A minibinder for dUTP diphosphatase, one mutation at a time

The target is dUTP diphosphatase, the enzyme that breaks down dUTP and so helps keep uracil out of DNA. The chain modelled here may be only one domain of it.

Target sequence: MKLKIKIREITEGCMPEIIEKGDWIDLRAAEDVVLKAPQAGVRKRETIDGEVISHRDVSFNCHLLNLGVAMQLPAGFEAIVDARSSTPSKLGIICANSQGVIDNSYQGNDDEWKFPAIAIRDTTIHKGDRICQFRIQLSQKATMWQKLKWLFSSGIELVKVQKLNGNNRTGIGSTGVK

The site is a small patch near the end of this chain. Most of it is helical: the target's Met144, Trp145, Gln146, Leu148, Lys149 and Phe152. Two loop residues, Met1 and Thr143, complete it. The patch is largely greasy, with two big aromatic side chains, but Lys149 adds a positive charge and Thr143 and Gln146 add polar groups.

The binder is a 65-residue minibinder that meets this patch with two of its helices.

Starting binder sequence: GAEAEYRAAEREVFRLIGEYLRELAAHPGNSESARRERRKAREFYDKRLEIALDRAYEREKRWRQ

Structure prediction before any mutation:
Amino acid sequence: MKLKIKIREITEGCMPEIIEKGDWIDLRAAEDVVLKAPQAGVRKRETIDGEVISHRDVSFNCHLLNLGVAMQLPAGFEAIVDARSSTPSKLGIICANSQGVIDNSYQGNDDEWKFPAIAIRDTTIHKGDRICQFRIQLSQKATMWQKLKWLFSSGIELVKVQKLNGNNRTGIGSTGVK
Amino acid sequence: GAEAEYRAAEREVFRLIGEYLRELAAHPGNSESARRERRKAREFYDKRLEIALDRAYEREKRWRQ
Repeated sequence: MKLKIKIREITEGCMPEIIEKGDWIDLRAAEDVVLKAPQAGVRKRETIDGEVISHRDVSFNCHLLNLGVAMQLPAGFEAIVDARSSTPSKLGIICANSQGVIDNSYQGNDDEWKFPAIAIRDTTIHKGDRICQFRIQLSQKATMWQKLKWLFSSGIELVKVQKLNGNNRTGIGSTGVK
Repeated sequence: GAEAEYRAAEREVFRLIGEYLRELAAHPGNSESARRERRKAREFYDKRLEIALDRAYEREKRWRQ
């Protein structure tokens, strides 16, 4: 048996493909995006406890790049999304939050996968560029039966669907900071 | 009740696993005949294990609610 990932192709051309070499599956940018390099912050002077302190911050823009897909993962699994090894050097972007973690709470028909990017230089991402990659892994909350299903599986199958039946989770950061 | 239905599903999973592993063990080695028989066993048990595992999961969830 194969573990099935149900995928709605939101943007034409963004349906991922399993290749024979490597375990990770590439994901594509859904649109052209122009990104700007980080900018040096202005110098700030503050008085704390009677002392003048001077500092300078660097300003980053985090850009949520649309990946043109929504997915329902197998029960008991989560996905990890990382930059490809070539993403920083060839595309000039890095993953803003180090890696993305996507679980089954983000499986609705309109829960488009996104890649949070910071540009390390002025760059343009083109629609169809393979900007990141993902894999699935067992959740720490996986039941014995879900673990056994993984143990006896022969791999992953991507199943294109017209509609996912999960509830939308209202997007990234919906649970807030506190 | 729901516990008895779960325990029956649990037994079925382990029954199928035991049968599958015994069938694999009956065809050892790297001959084409042995590899073919092991492949037949994988094909026969693949769908049956999927159904049984899904059933055991759902019945445990129902029983423990």

In the starting model, helix 1 of the binder lays Tyr6, Glu10, Val13 and Phe14 against the target's Trp145, and Ile17 and Tyr20 against Phe152. On helix 2, Asp46 and Glu50 meet Met1, Leu53 covers Leu148 and Lys149, Asp54 forms a salt bridge with Lys149, Ala56 touches Trp145, Tyr57 touches Gln146, and Glu60 hydrogen-bonds to Trp145.

Everything below is computed: the structures are predicted, and each verdict comes from a model's score of the interface, not from a laboratory measurement. Whether any of these designs really binds is unknown. Each trial changes the best design so far, called the incumbent, and a mutation is kept only if the variant is predicted to be better.

The first trial concerns the middle of helix 1, where the binder's Val13 rests against the target's Trp145. The mutation is Val13 to Ala, which trims the side chain but keeps it nonpolar. Is the Val13 to Ala variant a stronger binder than the incumbent?

Prediction: Yes, far stronger, and it becomes the new incumbent. Ala13 still touches Trp145, and elsewhere the binder's Tyr57 gains a hydrogen bond to the target's Gln146. A smaller side chain may let the helix sit more comfortably against the bulky Trp145, but the listed contacts change too little to account for so large a gain.

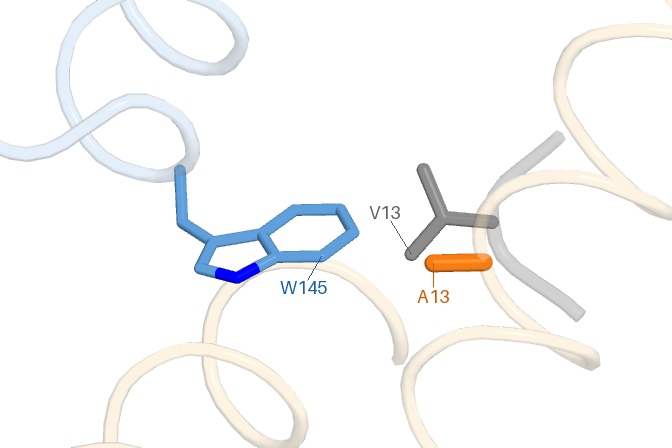
Val13 to Ala beside the target's Trp145, with the old side chain in gray, the new one in orange and the target residue in blue. In every panel, a dashed line is a polar contact in that particular model; the description keeps to bonds found in a majority of the models.

Next comes helix 2, where the binder's Tyr57 packs against the target's Thr143, Trp145 and Gln146 and hydrogen-bonds to Gln146. The mutation is Tyr57 to Asn, replacing a large aromatic side chain with a compact polar one. Does Tyr57 to Asn make this minibinder a weaker binder of the target?

Prediction: No, a stronger one, by a plain margin, so the variant becomes the incumbent. Asn57 gives up Gln146, hydrogen-bonds to Thr143 instead, and keeps its contact with Trp145. A likely reason is that a small polar side chain suits the polar Thr143 better than a bulky ring does.

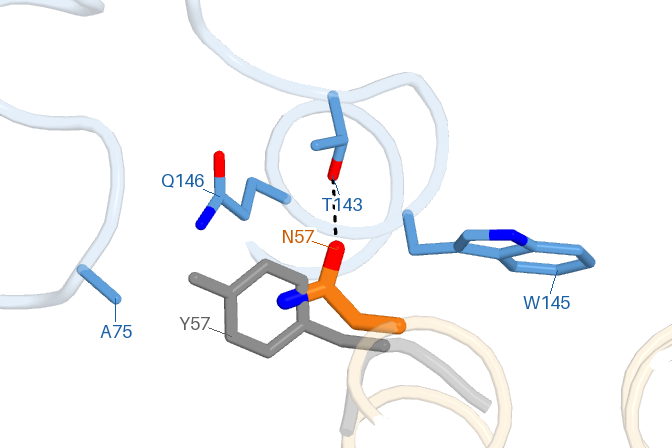
Tyr57 to Asn, shown with the target's Ala75, Thr143, Trp145 and Gln146.

One turn earlier on helix 2, the binder's Leu53 lies over the target's Trp145, Leu148 and Lys149. The mutation is Leu53 to Glu, which puts a negative charge where a greasy side chain was. Is binding impaired by Leu53 to Glu?

Prediction: Yes, severely impaired, and the incumbent stays. The model does not settle on a reliable placement for this variant, so its new contacts cannot be read. The probable cause is the cost of putting a charge against mostly nonpolar neighbours, a cost that the nearby positive Lys149 does not appear to repay.

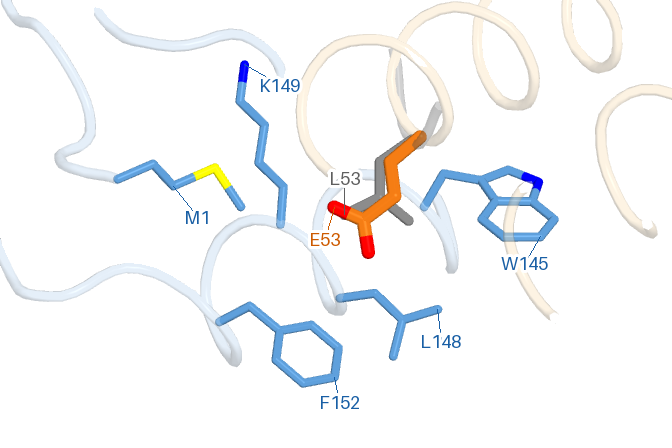
Leu53 to Glu, with the variant laid onto the earlier design's pose, beside the target's Met1, Trp145, Leu148, Lys149 and Phe152.

On helix 1, the binder's Leu21 only grazes the target's Phe152. The mutation is Leu21 to Ser, a smaller and polar replacement. Is the Leu21 to Ser variant a stronger binder than the incumbent?

Prediction: No, the two are equivalent, and the incumbent is retained. Ser21 has no lasting contact with the target. Since Leu21 had so slight a contact to begin with, there was probably little to lose.

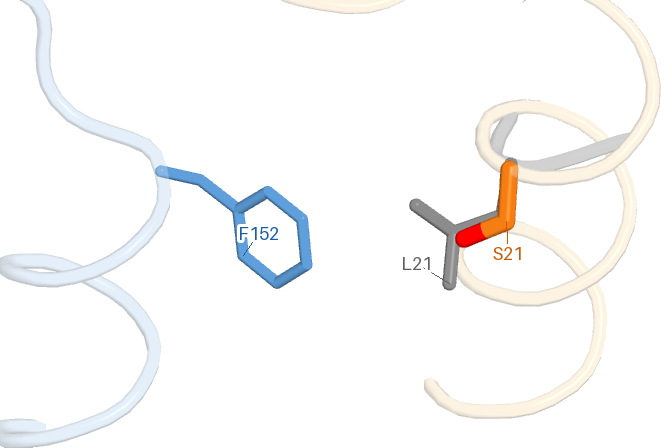
Leu21 to Ser near the target's Phe152.

Further up helix 1, the binder's Glu10 packs against the target's Trp145. The mutation is Glu10 to Tyr, which removes a negative charge and adds an aromatic ring. Does Glu10 to Tyr make this minibinder a weaker binder of the target?

Prediction: No, binding is expected to be unchanged, and the incumbent carries on. Tyr10 packs against Trp145 just as Glu10 did. This spot seems to accept either side chain, and the added ring brings no predicted benefit.

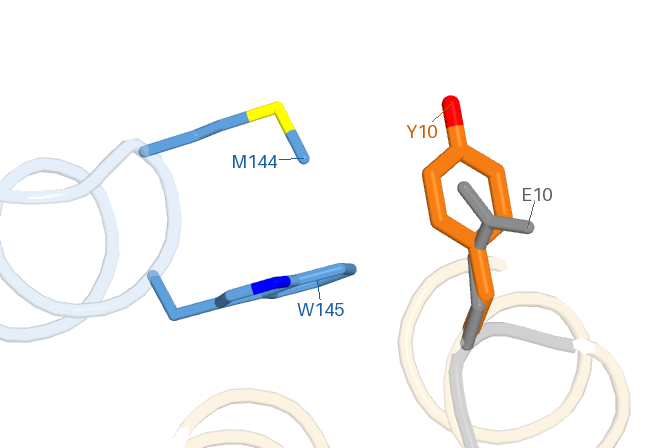
Glu10 to Tyr beside the target's Met144 and Trp145.

Back on helix 2, Asn57 of the incumbent hydrogen-bonds to the target's Thr143 and packs against Trp145. The mutation is Asn57 to Leu, similar in size but nonpolar. Is binding impaired by Asn57 to Leu?

Prediction: Yes, heavily impaired, so Asn57 remains in the incumbent. Leu57 touches Trp145 and Gln146 but has no hydrogen bond to Thr143. Elsewhere, the binder's Leu53 loses Lys149 and its Glu60 loses the hydrogen bond to Trp145. A nonpolar side chain cannot replace the lost polar contact, which is probably part of the harm.

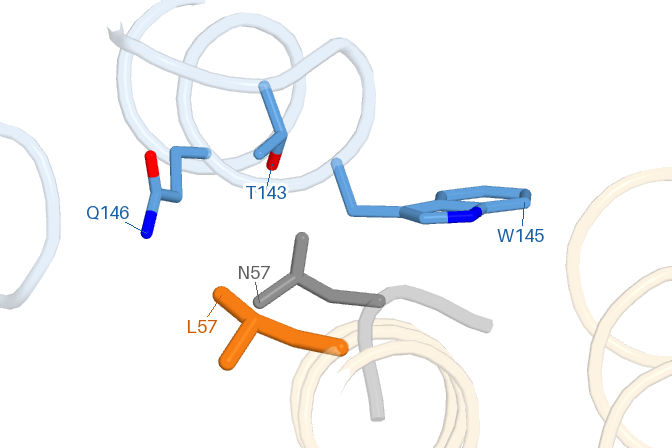
Asn57 to Leu, shown with the target's Thr143, Trp145 and Gln146.

Leu53 on helix 2 is tested again, still covering the target's Trp145, Leu148 and Lys149. This time the mutation is Leu53 to Ala, which stays nonpolar but removes most of the side chain. Is the Leu53 to Ala variant a stronger binder than the incumbent?

Prediction: No, it is much weaker, and the incumbent stands. Ala53 reaches only Lys149, so the contacts with Trp145 and Leu148 are gone. The side chain is probably too short to cover this greasy patch.

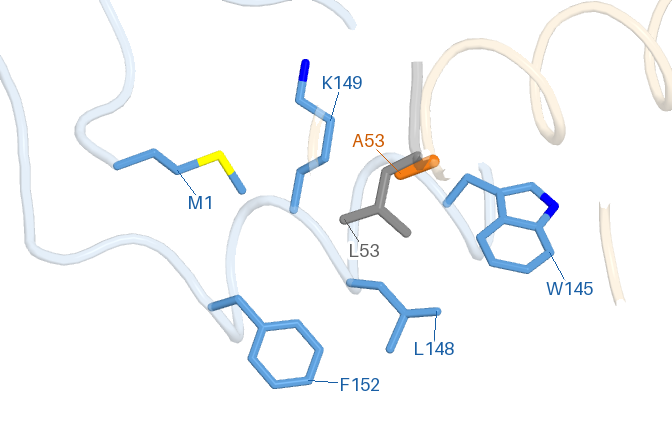
Leu53 to Ala, shown with the target's Met1, Trp145, Leu148, Lys149 and Phe152.

On helix 1, the binder's Phe14 packs against the target's Trp145. The mutation is Phe14 to Tyr, which keeps the ring and adds a hydroxyl group. Does Phe14 to Tyr make this minibinder a weaker binder of the target?

Prediction: No, predicted binding is unchanged, and the incumbent keeps its place. Tyr14 still packs against Trp145. The shared aromatic ring probably does most of the work here, with the hydroxyl tolerated but not rewarded.

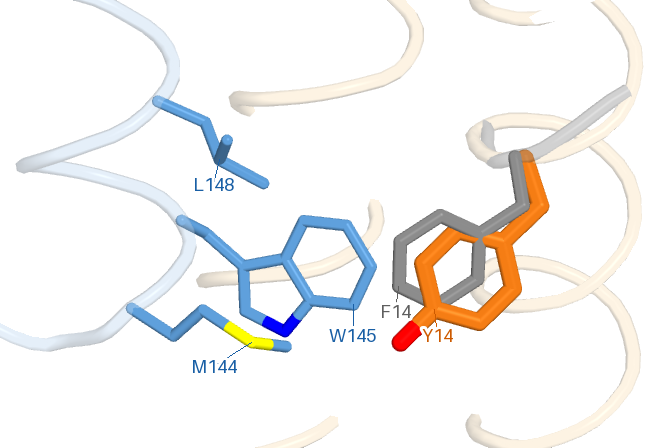
Phe14 to Tyr beside the target's Met144, Trp145 and Leu148.

Near the start of helix 1, the binder's Tyr6 both packs against the target's Trp145 and hydrogen-bonds to it. The mutation is Tyr6 to Phe, which keeps the ring but drops the hydroxyl. Is binding impaired by Tyr6 to Phe?

Prediction: No, it is preserved, at about the incumbent's level, and the incumbent is not replaced. Phe6 still packs against Trp145, though the hydrogen bond is gone and the binder's Ala13 no longer touches that residue. The ring's packing seems to matter more here than the hydrogen bond.

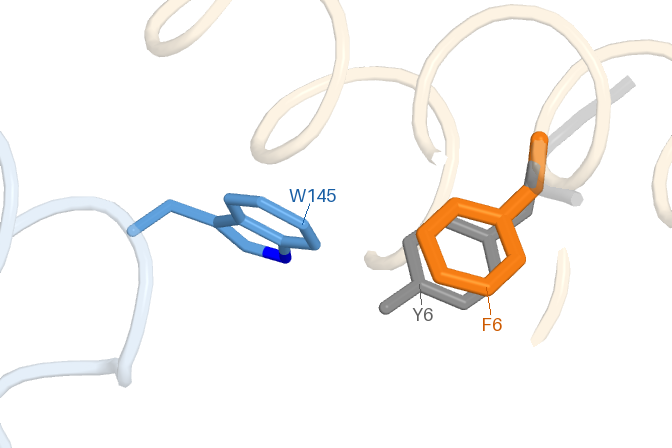
Tyr6 to Phe beside the target's Trp145.

Lower on helix 1, the binder's Ile17 packs against the target's Phe152. The mutation is Ile17 to Tyr, which exchanges a branched nonpolar side chain for a larger aromatic one with a hydroxyl. Is the Ile17 to Tyr variant a stronger binder than the incumbent?

Prediction: No, it is far weaker, and Ile17 stays. Tyr17 still packs against Phe152, so the contacts do not explain the drop. The extra bulk may fit poorly at this position, but that is only an inference from size.

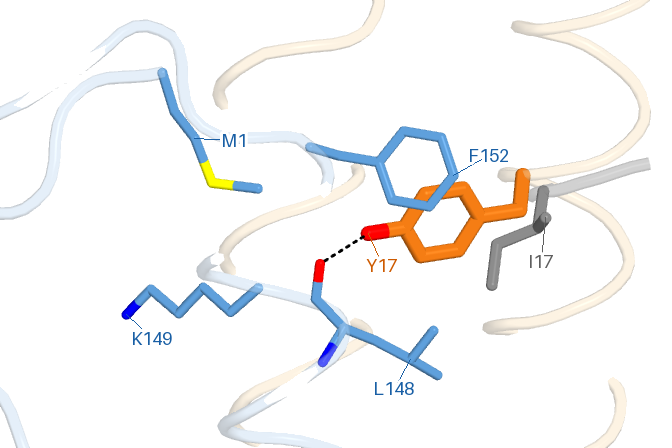
Ile17 to Tyr, shown with the target's Met1, Leu148, Lys149 and Phe152.

On helix 2, the binder's small Ala56 sits against the target's Trp145. The mutation is Ala56 to Pro, still nonpolar but with a rigid ring tied into the backbone. Does Ala56 to Pro make this minibinder a weaker binder of the target?

Prediction: Yes, plainly weaker, so the incumbent is unchanged. Pro56 keeps the contact with Trp145, but the binder's Glu60, one turn further on, loses its hydrogen bond to that same residue. Proline commonly disturbs helices, which is a likely cause.

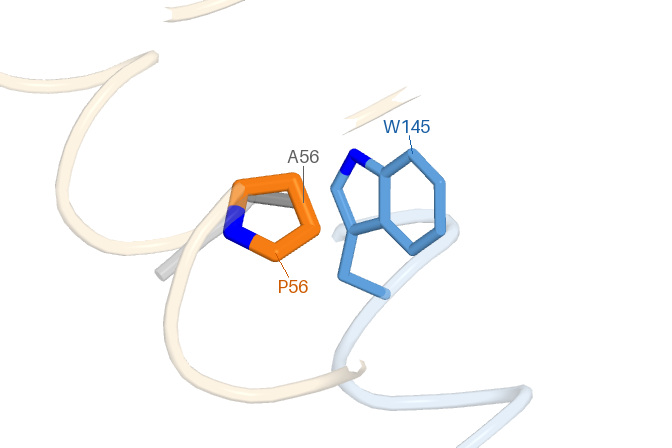
Ala56 to Pro beside the target's Trp145.

Leu53 comes up once more, with the same contacts to the target's Trp145, Leu148 and Lys149. The mutation is Leu53 to Asp, a short side chain with a negative charge. Is binding impaired by Leu53 to Asp?

Prediction: Yes, greatly impaired, and the incumbent holds. Asp53 forms a salt bridge with Lys149 and a hydrogen bond to Trp145, yet the whole pose shifts. The binder's Tyr6 and Glu10 come away from Trp145, while Tyr6 picks up Thr143, Phe14 picks up Leu148 and Leu21 packs against Phe152. The new charge pairing apparently does not make up for losing Leu53's greasy cover.

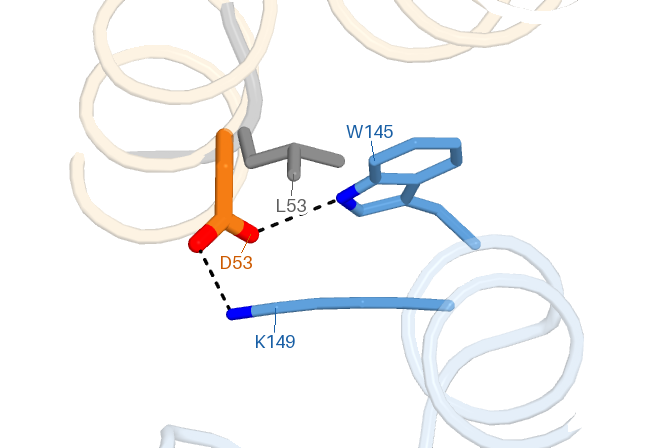
Leu53 to Asp, with the old binder laid onto the new pose, beside the target's Trp145 and Lys149.

Also on helix 2, the binder's Glu50 packs against the target's Met1. The mutation is Glu50 to Trp, which swaps a charged side chain for the largest aromatic one. Is the Glu50 to Trp variant a stronger binder than the incumbent?

Prediction: No, it is equivalent, and the incumbent remains. Trp50 spreads over Met1, Lys2, Leu3, Lys149 and Ser153, and the binder's Lys47, Leu49 and Asp54 gain packing contacts with Met1, Phe152 and Lys149 respectively. Why so much added contact brings no predicted gain is not clear from the model.

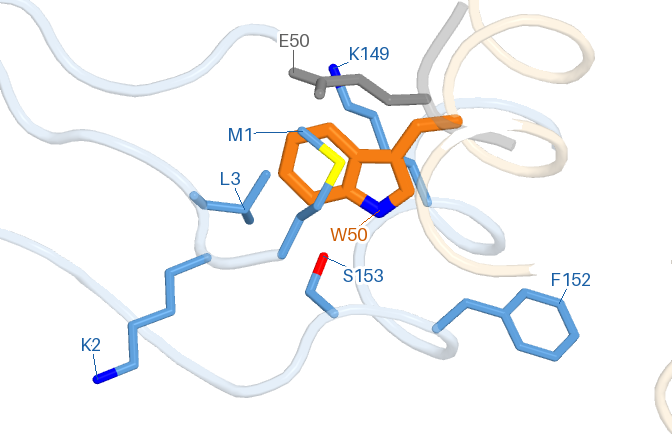
Glu50 to Trp, shown with the target's Met1, Lys2, Leu3, Lys149, Phe152 and Ser153.

At Leu53 again, where the target's Trp145, Leu148 and Lys149 are covered, the mutation is Leu53 to Phe: larger, aromatic and still nonpolar. Does Leu53 to Phe make this minibinder a weaker binder of the target?

Prediction: No, binding is modelled as unchanged, and the incumbent keeps Leu53. Phe53 holds all three contacts and adds Met1 and Phe152, while the binder's Glu50 gains Lys149. A large nonpolar side chain seems to be what this position needs, with no extra credit for the wider reach.

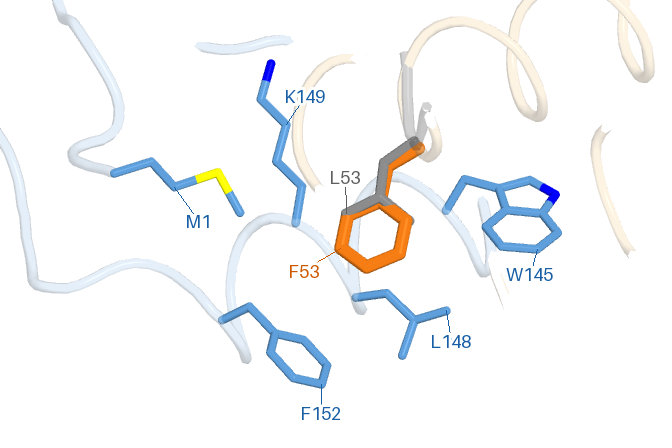
Leu53 to Phe, shown with the target's Met1, Trp145, Leu148, Lys149 and Phe152.

At Leu21 on helix 1, with its faint contact to the target's Phe152, the mutation is Leu21 to Met, a flexible nonpolar side chain of similar size. Is binding impaired by Leu21 to Met?

Prediction: No, it is preserved, and the incumbent is kept. Met21 touches Phe152 as lightly as Leu21 did. The position probably lies too far out on the interface's edge for this swap to matter.

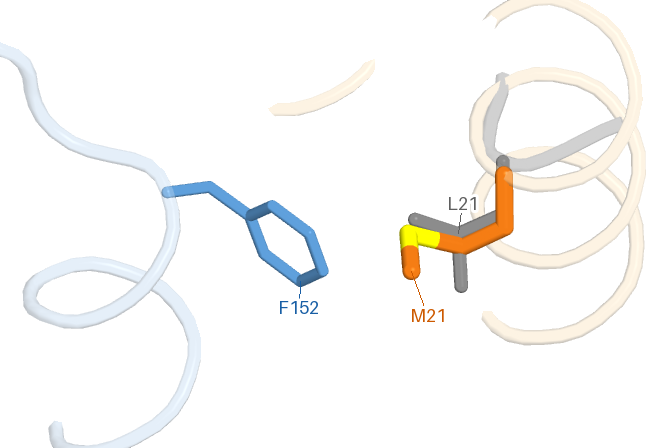
Leu21 to Met near the target's Phe152.

The best design overall is therefore the starting binder with two mutations, Val13 to Ala and Tyr57 to Asn. It is predicted to be far better than the start.

Final binder sequence: GAEAEYRAAEREAFRLIGEYLRELAAHPGNSESARRERRKAREFYDKRLEIALDRANEREKRWRQ

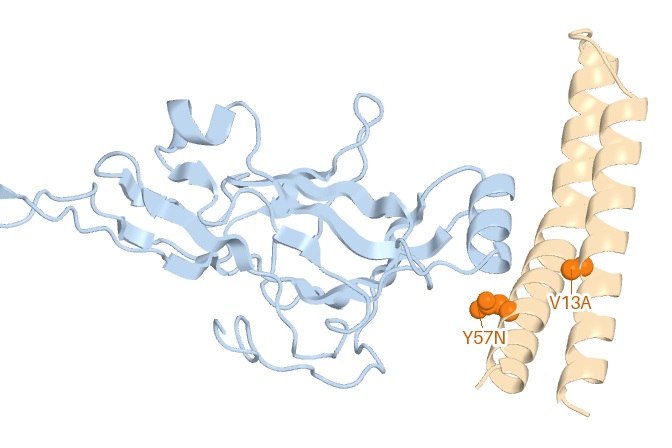
The whole final complex, with the target in pale blue, the binder in pale orange and the side chains that differ from the start as orange spheres.

What does this target want from a binder? The predictions favor a greasy, well-fitted core around the target's Trp145, Leu148 and Phe152. Position 53 carries much of it and needs a large nonpolar side chain: Leu and Phe score alike, Ala is too small, and Glu and Asp are heavily penalized despite the nearby Lys149. Position 17 favors Ile over the bulkier Tyr.

Around Trp145, position 13 favors the small Ala over Val, and position 56 favors Ala over Pro, a residue best avoided within these helices. Positions 6 and 14 work equally well with Tyr or Phe, so an aromatic ring suits both. Position 57 favors the compact, polar Asn beside Thr143, ahead of Tyr and well ahead of Leu.

Other positions are more forgiving. Position 10 accepts Glu or Tyr, position 50 accepts Glu or Trp, and position 21 accepts Leu, Ser or Met. The binder's Asp46, Asp54 and Glu60 make polar contacts with Met1, Lys149 and Trp145 in the final model, but none of them was mutated, so their importance is untested. The broader caution is that more contacts did not reliably mean a better prediction: fit and matching chemistry seem to count for more than reach.